Researcher: The target is thiamine diphosphokinase from a Chloroflexota bacterium: MCATSVPDRWRSFVLSVDLAVVIAAGDLPRRAALDAAWPGWADGLGLVVAADGGARGARALGLPLEAVVGDGDSLARAEVEALRAEGVEIEAWPTDKDASDLELAVERALRAEPGRLILLGAFGGPRLDHLLANVWLLGHPALAERDARAIDGSTRVRLLRGPGRAALEGRPEDLITLLPFGGEAEAVRTEGLRFPLHDETLRGGSSRGLSNVRLSPRAAVTLGAGQLLIIESHPRTASHPQEDRTP

The starting nanobody, numbered sequentially like the target, is: QVQLVESGGGLVQAGDSLRLSCAASGRDFSKYSMGWFRQALGKEREFVAVILAGLGITYYTDSVKGRFTISRDNAKNTVYLQMNSLKPEDTAVYYCARENGDKFRNYNLEVDYDYWGQGTQVTVSS

Modeller: Every structure and binding outcome here is a computational prediction, not a measurement.

Researcher: Would L52G+F104L make the binder better?

Modeller: Probably not; it looks far worse, and no reliable binding arrangement emerges. In the starting design, CDR2 residue L52 rests against target W93 and E107, while F104 in CDR3 has no consistent partner. Removing the leucine side chain is the likelier cause, though the mutations are not separated.

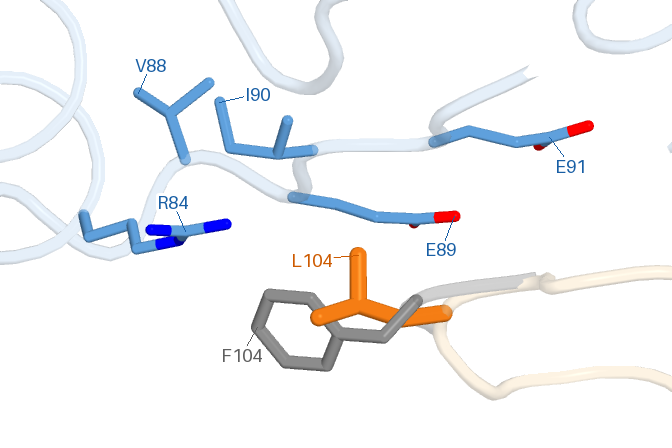
F104L near target E89, I90 and E91, with the old side chain gray, the new one orange and target residues blue. In every panel, a dashed line is a polar contact in that particular model; the text goes by what most predictions agree on, which may be fewer bonds.

Researcher: Does E99L+F104V weaken the interaction?

Modeller: No, predicted binding is essentially unaffected. Leucine cannot keep the salt bridge from CDR3 residue E99 to target R111, but V104 now lies against that arginine, perhaps compensating. The binder shifts, and its Y59 loses a hydrogen bond to target D96. The starting design remains the current lead.

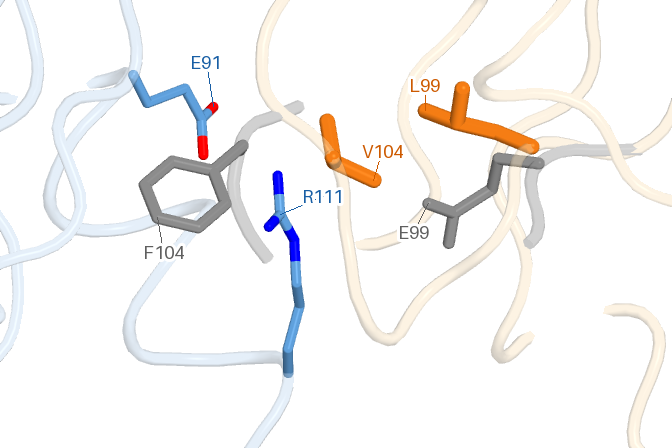
E99L+F104V near target E91 and R111, with the old binder laid onto the new pose.

Researcher: Should the D28E+R105K variant bind worse than the current lead?

Modeller: No, it should bind about the same, so neither mutation is kept. Both preserve charge. In CDR1, position 28 goes from no stable contact to grazing target R11. Residue 105, which brushed the target's E89–A92 strand, settles against E89 as the binder moves.

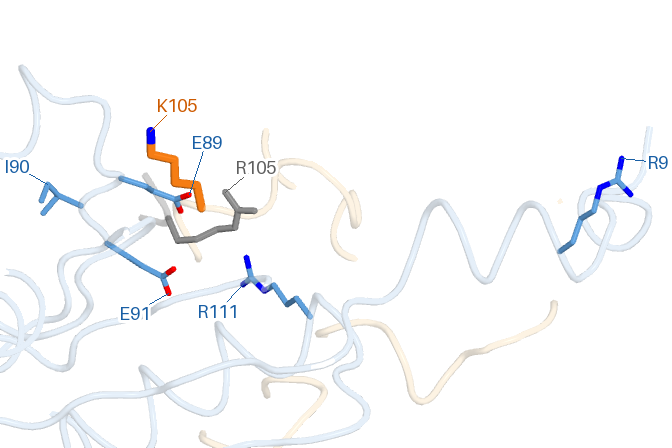
R105K near target E89, I90 and E91.

Researcher: Is the binder improved by Y32W+G54R?

Modeller: It appears so, and this becomes the current lead. R54 keeps glycine's backbone hydrogen bond to target E107 and lays a long side chain over E107 and L110, plausibly covering helix surface that glycine left bare. In CDR1, W32 gives up tyrosine's contact with target F13. The binder repositions, bringing its L55 against E107 and its G101 backbone into a hydrogen bond with target R111.

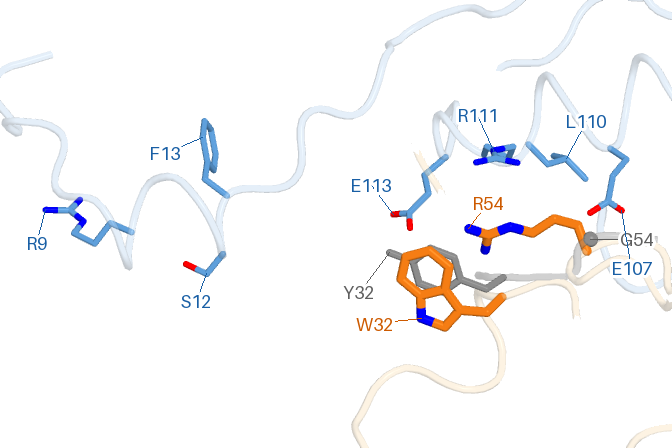
Y32W+G54R near target F13, E107, L110 and R111.

Researcher: Would R54V+L55N make it better?

Modeller: Probably not; it looks far worse, with no dependable placement on the target. Binder L55 normally nestles among target E103, V106, E107, L110 and H140, with backbone hydrogen bonds to E107 and H140. Polar asparagine probably suits that partly greasy site poorly, and valine shortens the reach of position 54. Either could contribute.

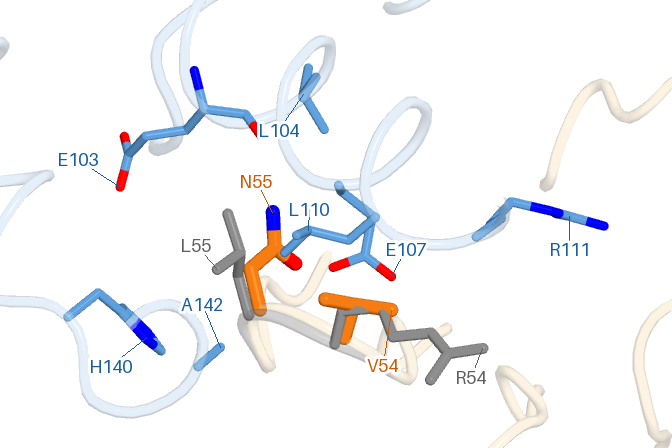
R54V+L55N laid onto the earlier design's pose, near target E103, E107, L110 and H140.

Researcher: Does R54G+F104V weaken the interaction?

Modeller: Yes, it is predicted to. Glycine retains the backbone bond to target E107, but the side-chain packing on E107 and L110 disappears, and binder L55 no longer packs against E107. Residue 104 moves from target R111 to E89 and E91, while binder Y107 trades P94 for E91 and a hydrogen bond to R111. This fits a useful side chain at 54, without isolating it.

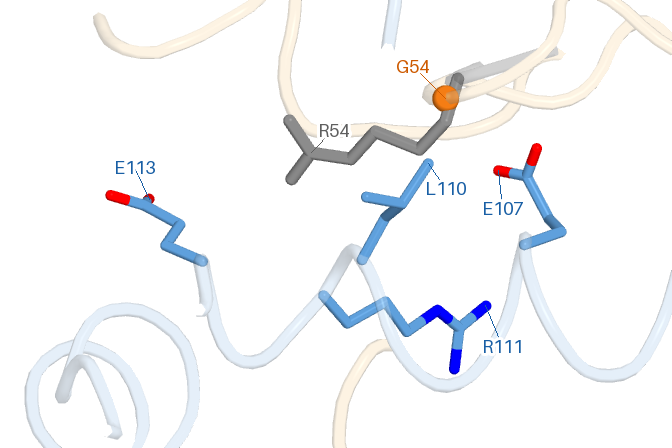
R54G near target E107, L110, R111 and E113.

Researcher: Should A53H+Y59W bind worse than the current lead?

Modeller: Yes, far worse in the predictions. W59 still covers target W93 and P94 but loses tyrosine's K97 contact and hydrogen bond to D96. H53 adds a bond to the target's E107 backbone and touches L110 and R111, while binder G101 loses its bond to R111. Binder R54 gains a salt bridge with target E113 but approaches the like-charged R146. These mixed changes do not clearly explain so large a drop.

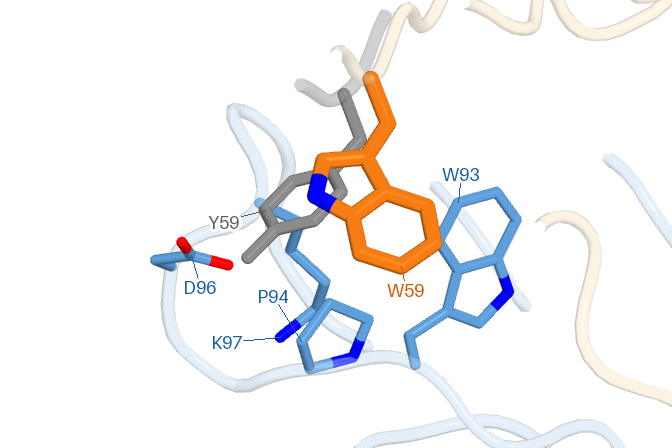
Y59W near target W93, P94, D96 and K97.

Researcher: Is the binder improved by L52H+F104Q?

Modeller: It appears not; predicted binding worsens sharply. H52 touches target W93 and E107 just as leucine does, but a polar ring may fit there less well. Q104 loses phenylalanine's contact with target R111. In the shifted complex, binder T58 gains a hydrogen bond to target D98, while Y59 loses its bond to D96 and Y107 leaves P94.

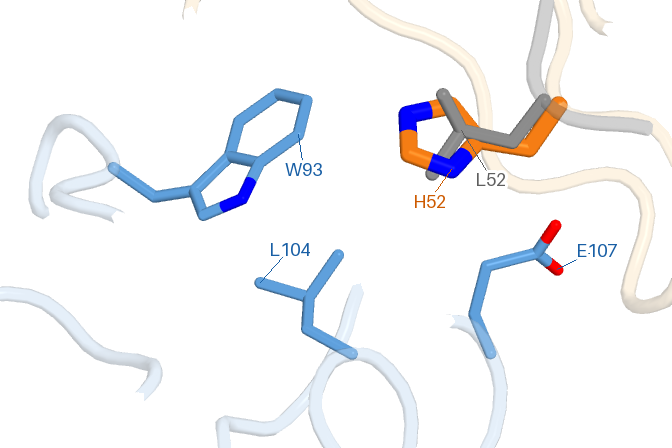
L52H near target W93, L104 and E107.

Researcher: Would L52V+R54N make it better?

Modeller: Probably not; it looks unchanged despite some repositioning, so the current lead stays. V52 still meets target W93 and E107, suggesting that a smaller aliphatic group suffices. N54 preserves arginine's contacts with target E107 and L110 and adds a hydrogen bond to E107, so positive charge seems dispensable here.

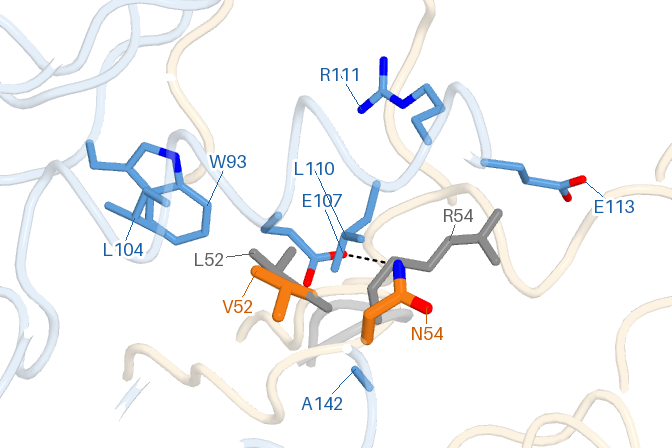
L52V+R54N near target W93, E107 and L110.

Researcher: Does W32Y+D112E weaken the interaction?

Modeller: No, it should be essentially unaffected, and neither mutation is adopted. Neither position holds a lasting target contact before or after. Since restoring tyrosine costs nothing apparent, the earlier gain probably owes more to G54R than to Y32W.

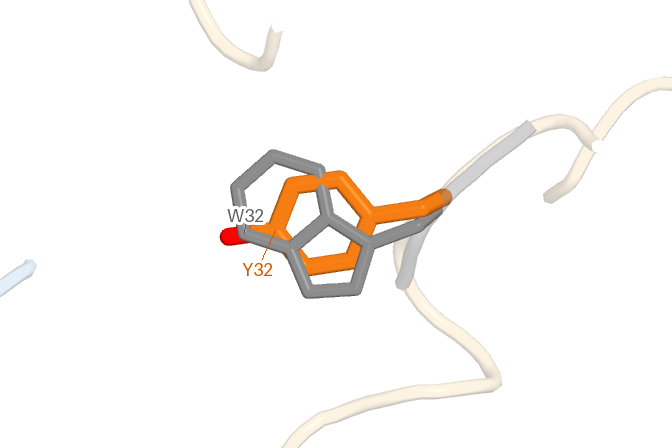
W32Y, with no target residue close enough to be drawn.

Researcher: Should R54Y+G101L bind worse than the current lead?

Modeller: No, it should bind better, and it becomes the current lead. Y54 keeps the contacts with target E107 and L110, extends over R111 and E113, and hydrogen-bonds to E113 and the L110 backbone. Tyrosine offers both a broad ring and a polar tip. In CDR3, L101 exchanges glycine's backbone bond to target R111 for packing against R11 and V14. Binder K31 also gains packing on target E113, and W32 on W10. Both mutations may help.

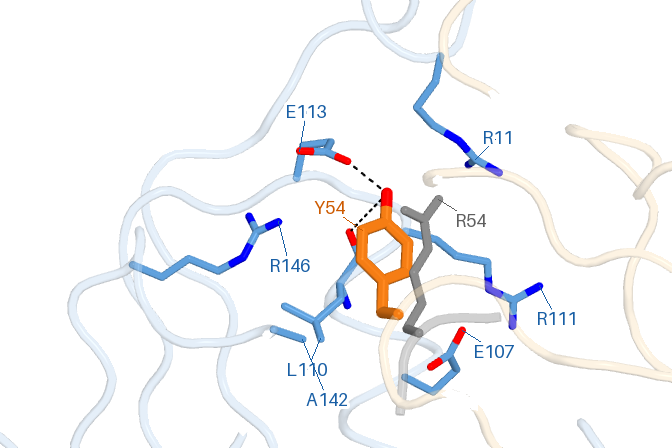
R54Y near target E107, L110, R111 and E113.

Researcher: Is the binder improved by W32Y+Y54N?

Modeller: It appears not; modelled binding worsens. N54 holds target E107 and L110 but falls short of R111 and E113. Y32 loses the contacts that tryptophan now makes with target W10 and R11, and binder K31 stops packing on E113. Both residues are tolerated in earlier variants, but this lead seems to have more to lose.

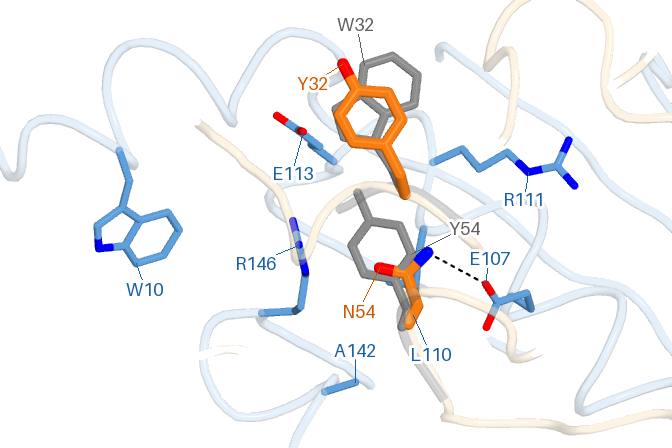
W32Y+Y54N near target W10, E107, L110 and E113.

Researcher: Would V50K+Y54E make it better?

Modeller: Probably not; it looks far worse. E54 still touches target E107, L110 and R111, but loses the hydrogen bonds to E113 and the L110 backbone, and may be repelled by the two target glutamates. K50 presses a charged side chain against target W93, which valine only skims. The binder shifts, losing its W32 contact with target W10 and its E99 salt bridge to R111.

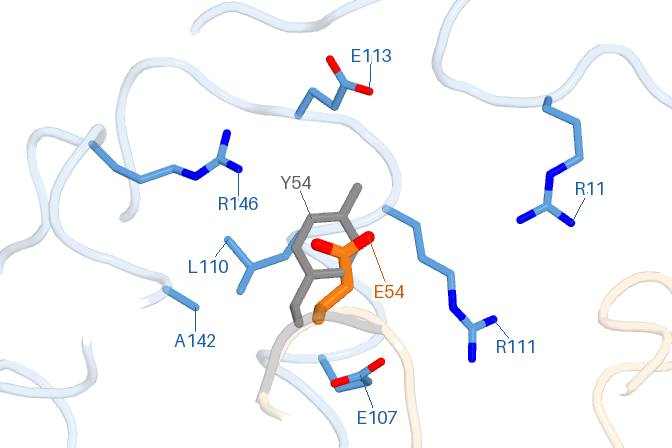
Y54E near target E107, R111 and E113.

Researcher: Does Y54F+N106L weaken the interaction?

Modeller: Yes, the prediction is weaker, so the current lead stands. F54 still covers target E107, L110 and R111, but without the hydroxyl it loses the bonds to E113 and the L110 backbone. Binder W32 also leaves target W10, and L55 leaves L110. Position 106 gives up only a faint touch on target A92, so the missing hydroxyl is the likelier cause.

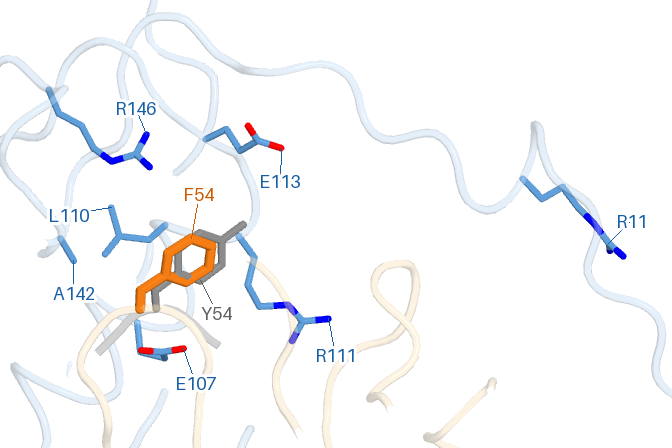
Y54F near target L110, R111 and E113.

Researcher: Which design is best overall?

Modeller: The one carrying Y32W+G54Y+G101L, predicted to bind far better than the start, with a confidently modelled interface: QVQLVESGGGLVQAGDSLRLSCAASGRDFSKWSMGWFRQALGKEREFVAVILAYLGITYYTDSVKGRFTISRDNAKNTVYLQMNSLKPEDTAVYYCARENLDKFRNYNLEVDYDYWGQGTQVTVSS

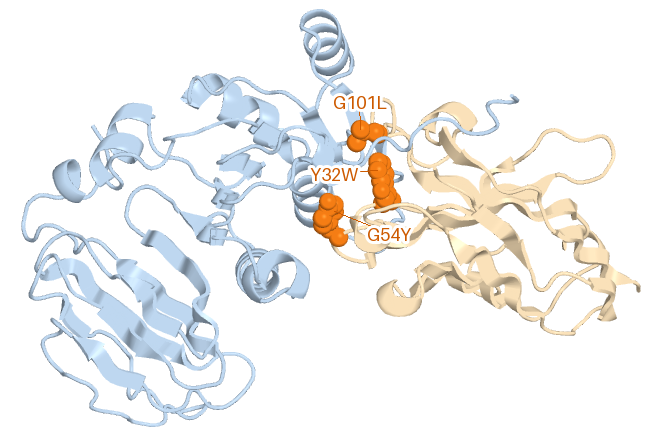
The final complex, with the target pale blue, the binder pale orange and side chains that differ from the start as orange spheres.

Researcher: What does this target want from a binder?

Modeller: The predictions favor CDR2 gripping the target helix from E103 to R111, with the backbone of binder residues 53–55 hydrogen-bonded to E107. They favor tyrosine at 54, whose ring covers the helix while its hydroxyl reaches E113, leucine at 55, and leucine or valine at 52 against target W93.

Around that core, binder I57 meets target A99, E103 and L104, and the aromatic Y59 and Y107 cover W93 and P94. Bulky W32 and hydrophobic L101 reach the target's W10, R11 and V14. Binder K31 pairs with target E113, and E99 with R11 and R111, although an earlier variant tolerates losing E99.

The predictions argue against glycine or histidine at 52, asparagine at 55, lysine at 50, enlarging 53 and 59 together, and replacing Y54, especially with glutamate. Each warning comes from paired mutations, so the blame on any single residue remains an inference.